# Fitting a nanobody to a DUF6527 protein

Aromatic rings need burying, while acidic side chains need water or a polar partner. This site on a DUF6527 family protein from Acinetobacter sets the two side by side, so a nanobody must cover one without stranding the other. All structures and binding effects here are computed rather than measured.

Target: MKVQDFDGWYEHKCPGCNELHFIAVDEPFENGQQWTFNRDVNKPTFSPSINIVGKCHYFIKDGFIQYCSDSKHELAGQTIELPDMG

Starting nanobody: EVQLQASGGGLVQAGGSLRLSCAASGRKLNLPFIAWFRQAPGKEREFVTAITVPSGATSYTDSVKGRFTISRDNAKNTVYLEMNSLKPEDTAVYYCATPKRRKSPVPIQDDDFDYWGQGTQVTVSS

In silico complex, binder last:
């Protein structure tokens, strides 16, 4: 599986940051927006983008991580397959 | 409010073992999870492992998988980190931390953790 359920937080590996990121999908943002998740742990899609300001900005679509060009690491602008959590 | 107390650090030889504890106290504890971070000299603090308080689900950074085990004792409001097969690279100050129960619109970062224990030094000699 490419994402793991951590009691409503979904964790994934980020190759660009070399760390785990945890996404909480059950709560709206302060501005009323909310992440959607297709509930497929093998081909996850989250919307909207994930943006850690000044560090890492990406989309997760169909099990791929699509880094935006403003990411602050060597994978900026690239799309790669999400690593398995195992 | 929530108070965390980390303990159990020490000096061990490579290949040795240590057990860290993180005791939580305070009024109306309703913690989503407890995480361990570590900070080696001259490096940024990094995530090591976490355990959810409701279900006991666990997460480990790759460098500690198979060597470290996180567990909980909800009756004592305590989380344990059993560290086996220790390497000099594991030398760091270890911190336990927990976020408030609040929404996070982005992946959890260090500044999302509102309650931190005092650090406990782990030193692994070669």
């Amino acid at each position: 599986m490419k994402v793991q359920d951590f009691d409503g937080w979904y964790e994934h590996k980020c190759p660009g940051c070399n760390e785990l990121h945890f996404i909480a999908v059950d709560e709206p943002f302060e501005n009323g927006q909310q992440w959607t998740f297709n509930r497929d742990v093998n081909k996850p899609t989250f919307s909207p983008s994930i943006n850690i300001v000044g560090k890492c900005h990406y989309f997760i679509k169909d099990g791929f991580i699509q880094y935006c060009s403003d990411s602050k690491h060597e994978l900026a602008g690239q799309t790669i397959e999400l690593p398995d959590m195992g | 409010e929530v108070q965390l107390q980390a303990s159990g650090g020490g000096l061990v030889q490579a290949g040795g073992s240590l057990r860290l504890s993180c005791a939580a106290s305070g009024r109306k504890l309703n913690l989503p999870f407890i995480a361990w971070f570590r900070q080696a000299p001259g490096k940024e603090r990094e995530f090591v492992t976490a355990i959810t308080v409701p279900s006991g689900a666990t997460s480990y950074t790759d460098s500690v998988k198979g060597r470290f085990t996180i567990s909980r004792d909800n009756a004592k409001n305590t989380v344990y980190l059993e560290m086996n097969s220790l390497k000099p690279e594991d030398t760091a100050v270890y911190y336990c931390a927990t976020p408030k129960r609040r929404k996070s619109p982005v992946p959890i970062q260090d500044d999302d953790f509102d309650y931190w224990g005092q650090g406990t030094q782990v030193t692994v000699s070669s």

Numbering is sequential along each chain, not by an antibody scheme. Initially, the nanobody's CDR2 loop covers target F6 and D7, while CDR3 reaches target W9, F22 and I52. Each mutant is compared with the reference, the best design so far.

## 1. P54R and V106F

From what the model says, P54R with V106F likely enhances binding greatly. In CDR2, proline only grazes target D7, whereas arginine forms a salt bridge with it. In CDR3, valine makes little contact, while phenylalanine rests against target W9 and pairs its backbone with target F22. Either could explain the gain, and both enter the reference.

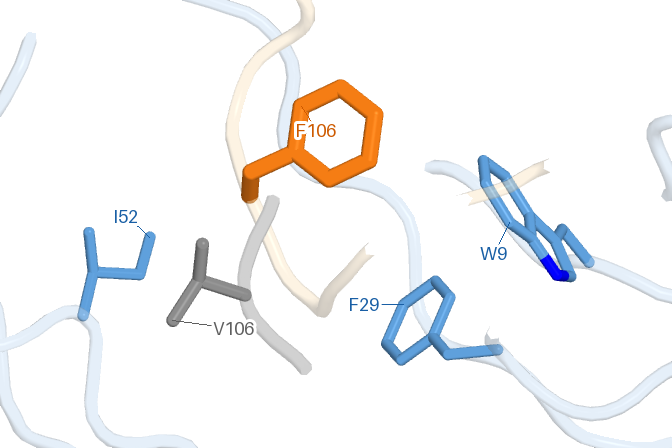
V106F near target W9, F29 and I52, with the old binder overlaid on the new pose: old side chain gray, new orange, target residues blue. These views use one predicted model apiece and draw its polar contacts as dashes; only those that persist from model to model count as bonds in the text.

## 2. I108M

I108M in CDR3 is predicted to strengthen binding. Methionine keeps isoleucine's contact with target F22 and adds a backbone hydrogen bond to target L20. Its flexible, unbranched chain may let the loop settle closer, although binder F106 leaves target W9. M108 stays.

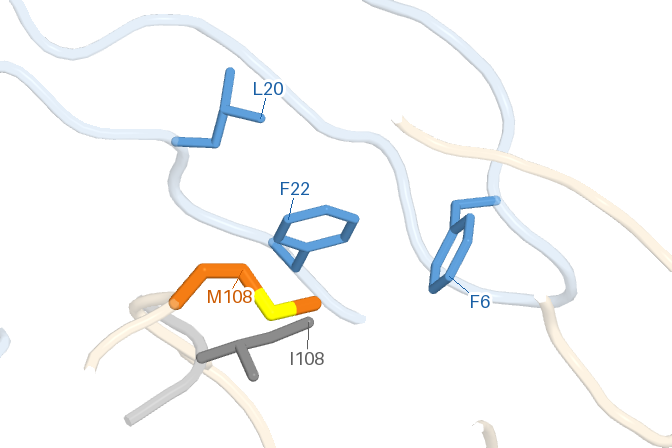
I108M with target F6, L20 and F22.

## 3. A57K and P105M

Should the binder carry A57K and P105M, its predicted affinity holds about steady. In CDR2, lysine retains alanine's contact with target F6 and adds a salt bridge to target D5. In CDR3, methionine trades proline's neighbors, target W35, I50 and I52, for W9 and F22. Gains and losses may cancel, and neither mutation is kept.

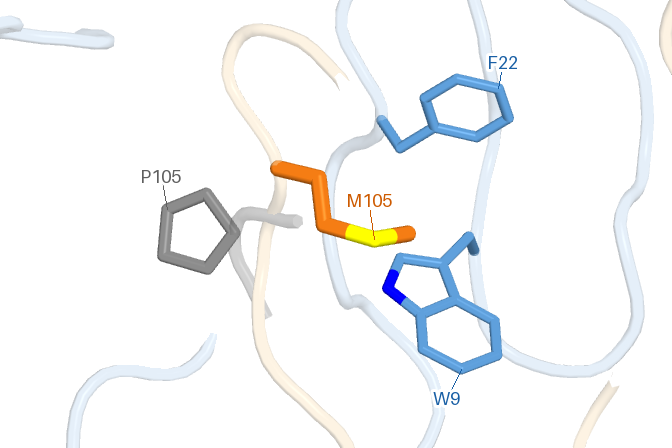
P105M near target W9 and F22, with the old binder overlaid on the new pose.

## 4. T52S

Variant T52S is predicted to be affinity-enhancing. Serine preserves this CDR2 position's hydrogen bond to target D7 but gives up threonine's contact with target F6. Binder R102 gains a salt bridge to D7 as binder S55 loses its hydrogen bonds there. Dropping a methyl group may help the partners rearrange around the acid. S52 is carried forward.

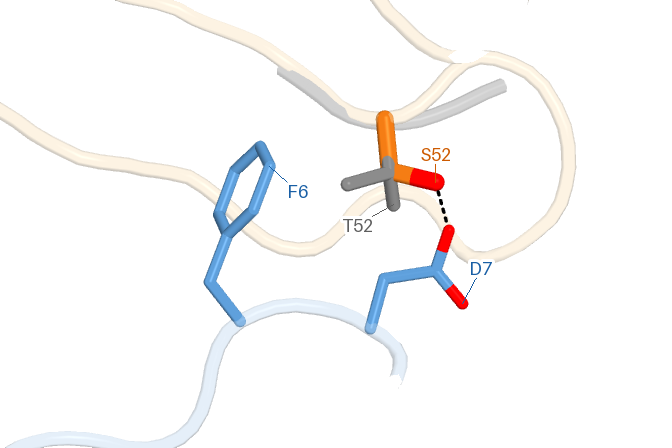
T52S with target F6 and D7.

## 5. R102P and K103E

Our model estimates that R102P with K103E diminishes binding. In CDR3, arginine bridges target D7 and E27 and lies against W9 and F29; proline keeps only W9. Glutamate loses lysine's backbone hydrogen bond to target W9 and brings negative charge near target E30. Both plausibly suit this acidic patch poorly, and both are dropped.

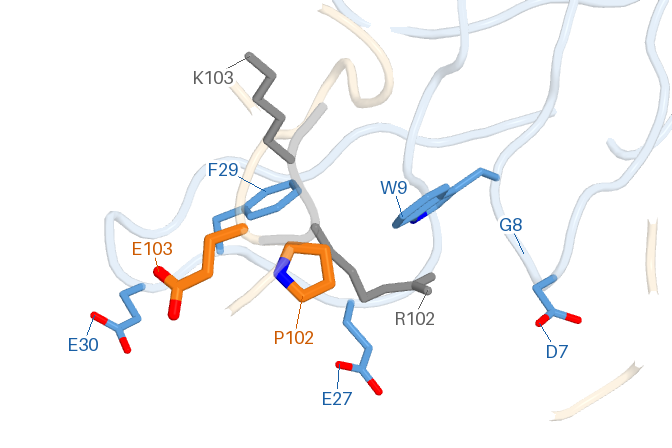
R102P and K103E with target D7, G8, W9, E27, F29 and E30.

## 6. A57S and R102P

According to the model, A57S with R102P likely reduces binding sharply. Serine touches target F6 just as alanine does. Proline finds a backbone hydrogen bond to target E30 but again forfeits arginine's salt bridges. That loss is the likelier cause, though the pairing cannot prove it. The reference stands.

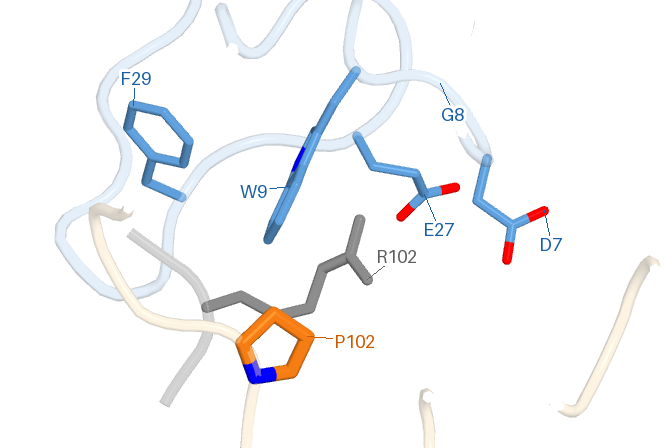
R102P with target D7, G8, W9, E27 and F29.

## 7. T58M

T58M in CDR2 leaves predicted binding essentially as is. Both residues hydrogen-bond to target Q4 through the backbone, which probably explains why the side chain matters little. T58 remains.

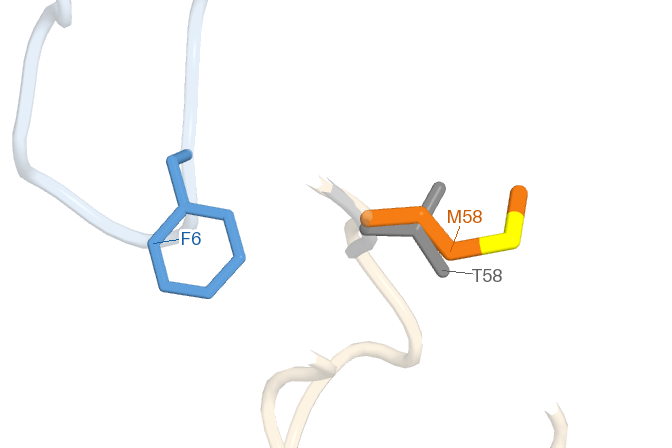
T58M beside target F6.

## 8. F33R and A57T

With F33R and A57T, the binder's affinity is expected to fall steeply. In CDR1, arginine keeps phenylalanine's contacts with target F6 and W9 and bridges to target D7, but binder R102 loses its bonds to D7. Threonine, like alanine, touches target F6. The new arginine may merely displace an existing partner while putting charge where a ring fits better. Neither is kept.

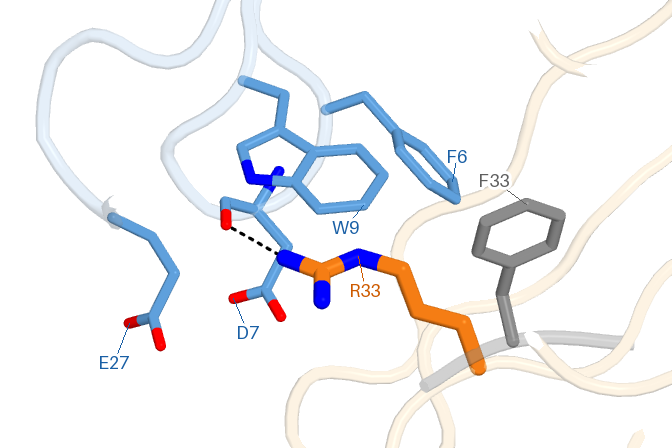
F33R with target F6, D7, W9 and E27.

## 9. R101F and F106Y

The R101F and F106Y variant is computed to be affinity-lowering. At CDR3 position 101, phenylalanine cannot replace arginine's salt bridge to target E30. Tyrosine at 106 reaches target W35, I50, N51 and I52 and hydrogen-bonds to the N51 backbone, but loses the backbone pairing with target F22. The new contacts apparently fail to cover the losses, so the reference stands.

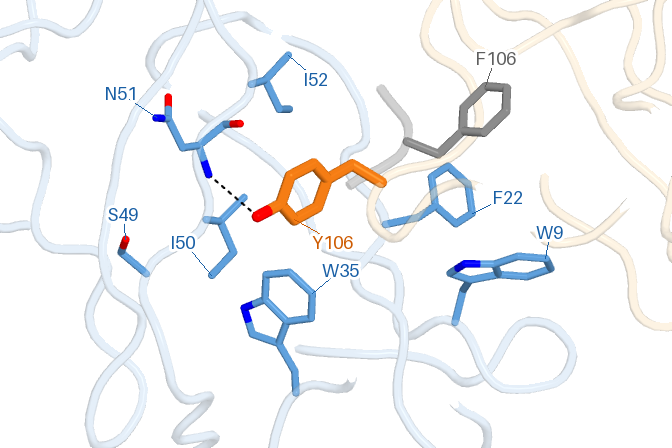
F106Y with target W9, F22, W35, S49, I50, N51 and I52.

## 10. P107S

The model estimates that P107S weakens binding. Proline sits against target I52, whereas serine hydrogen-bonds to target E19, and neighboring binder M108 loses its hold on target L20. Proline's rigid ring may keep this stretch of CDR3 aligned with the target strand. P107 stays.

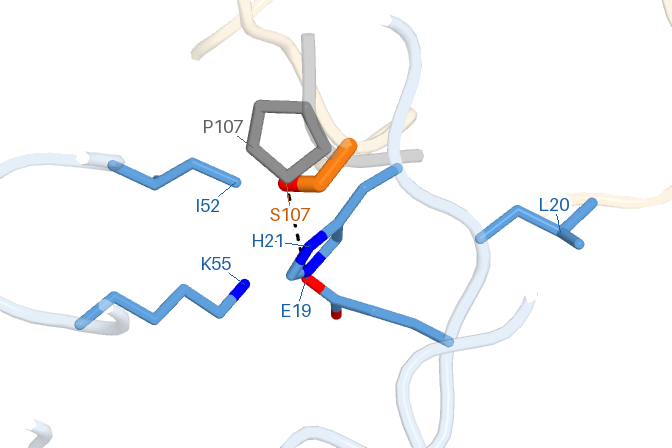
P107S with target E19, L20, H21, I52 and K55.

## 11. R102K

From what the model says, R102K likely diminishes binding greatly. Lysine preserves the charge yet touches only target W9, losing D7, E27 and F29. This lone mutation suggests that arginine's shape matters: its flat guanidinium group can donate hydrogen bonds in several directions while lying against aromatic rings. R102 stays.

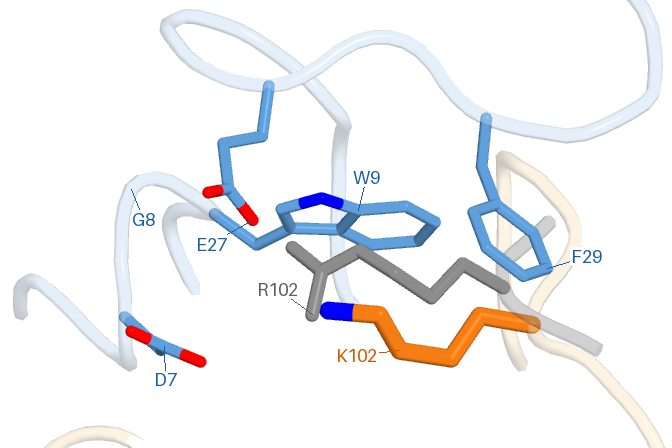
R102K with target D7, G8, W9, E27 and F29.

## 12. A50V and F106M

A50V with F106M is predicted to weaken binding substantially. In CDR2, valine presses on target F6, which alanine only brushes. Methionine preserves the backbone bond to target F22. Elsewhere, binder F33 leaves target W9 and binder F47 leaves target L20. Crowding by valine is possible, but the contacts do not single out a cause. Both are dropped.

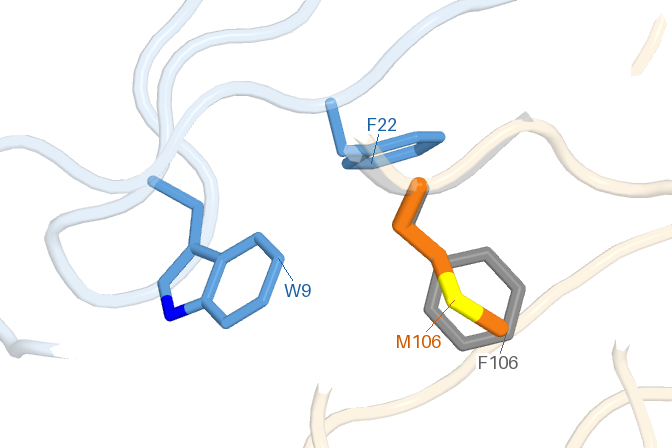
F106M with target W9 and F22.

## 13. S55D and A57S

Should the binder carry S55D and A57S, its predicted affinity rises. In CDR2, S57 keeps alanine's contact with target F6 and adds a hydrogen bond to the target D7 backbone. D55 touches D7 as serine does, but puts negative charge near target D5 and D7. The hydrogen bond may outweigh that repulsion, though neither mutation is tested alone. Both enter the reference.

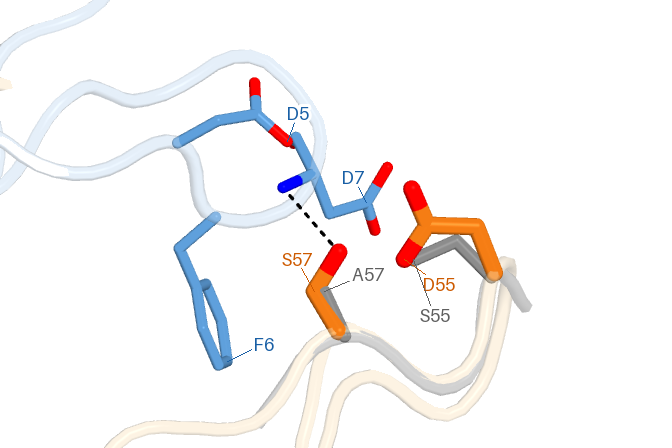
A57S and S55D with target D5, F6 and D7.

## 14. D55Y

Variant D55Y is predicted to be strongly affinity-lowering. Tyrosine removes the like-charge pairing and still touches target D7, but binder R54 loses its salt bridge to D7 and binder F33 leaves target W9. A bulky ring probably disturbs a spot that accommodates serine or aspartate. D55 stays.

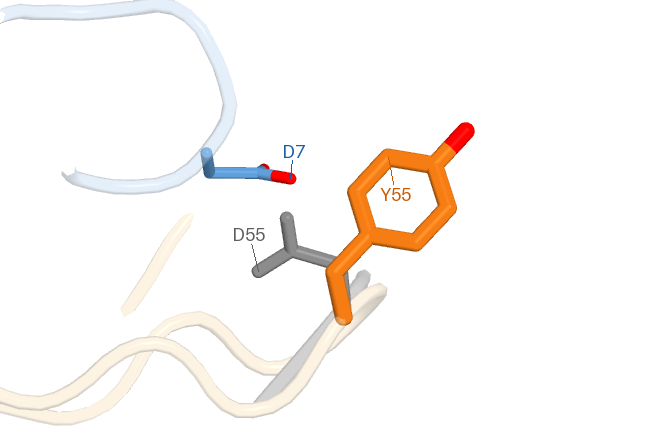
D55Y beside target D7.

## 15. K103E and S104R

Our model estimates that K103E with S104R cuts binding sharply. Glutamate again loses the backbone bond to target W9 and approaches target E30. In CDR3, serine nestles among target A24, F29 and W35 and hydrogen-bonds to the A24 backbone; arginine only skims W9 and F29. It may be too large for that niche. Neither is kept.

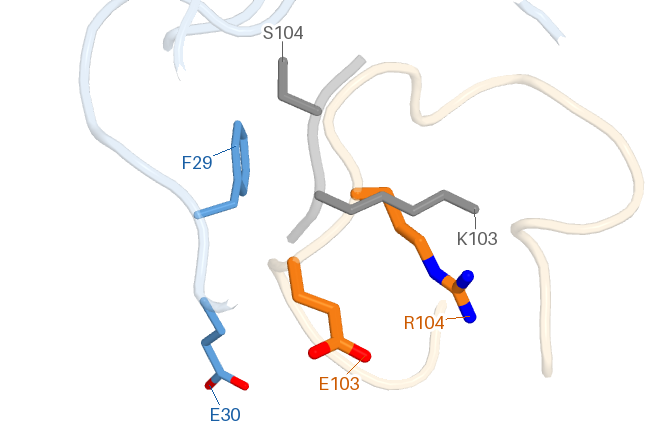
S104R and K103E near target F29 and E30, with the old binder overlaid on the new pose.

## 16. R102P and D111E

By the model's account, R102P with D111E likely diminishes binding greatly. The mutant cannot be placed reliably, so its contacts are unknown. In the reference, CDR3's D111 has no consistent target partner, while R102 engages target D7, W9, E27 and F29. Losing arginine is the likelier cause, and both mutations are dropped.

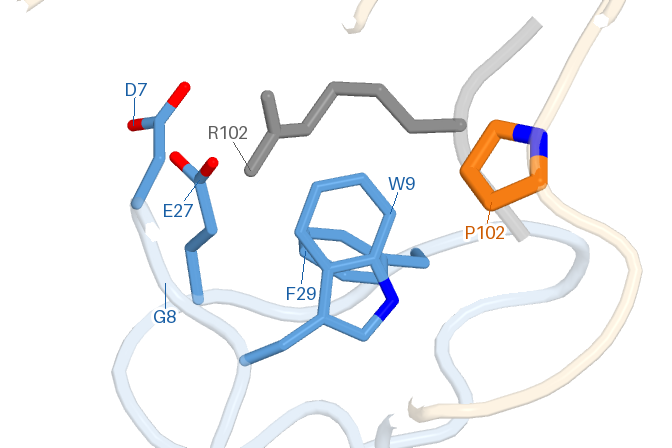
R102P near target D7, G8, W9, E27 and F29, with the mutant overlaid on the earlier design's pose.

## What this target wants

The best design is mutant 13, carrying T52S, P54R, S55D, A57S, V106F and I108M. It is predicted to bind far better than the start, with a confidently modelled interface.

Final nanobody: EVQLQASGGGLVQAGGSLRLSCAASGRKLNLPFIAWFRQAPGKEREFVTAISVRDGSTSYTDSVKGRFTISRDNAKNTVYLEMNSLKPEDTAVYYCATPKRRKSPFPMQDDDFDYWGQGTQVTVSS

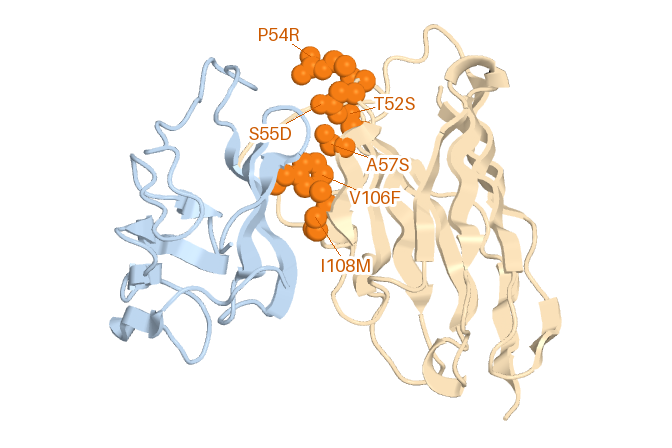
The final complex, target pale blue and binder pale orange, with side chains that differ from the start as orange spheres.

At target D7 and E27, the predictions favor arginines at binder positions 54 and 102, with the clearest evidence for 102. Around target F6 and D7, they favor small polar side chains at binder 52, 55 and 57, alongside A50 and the ring of F33.

Further along CDR3, they favor compact S104 and a nonpolar run of P105, F106, P107 and M108. This stretch covers target W35, I50, I52, L20 and F22 and pairs its backbone with the last two.

The predictions argue against lysine at binder 102, tyrosine at 55 and serine at 107. Proline at 102, glutamate at 103 and arginine at 33 or 104 also fare poorly, though only in combinations. A new contact seems to help most when it leaves the arginine network and backbone pairing intact.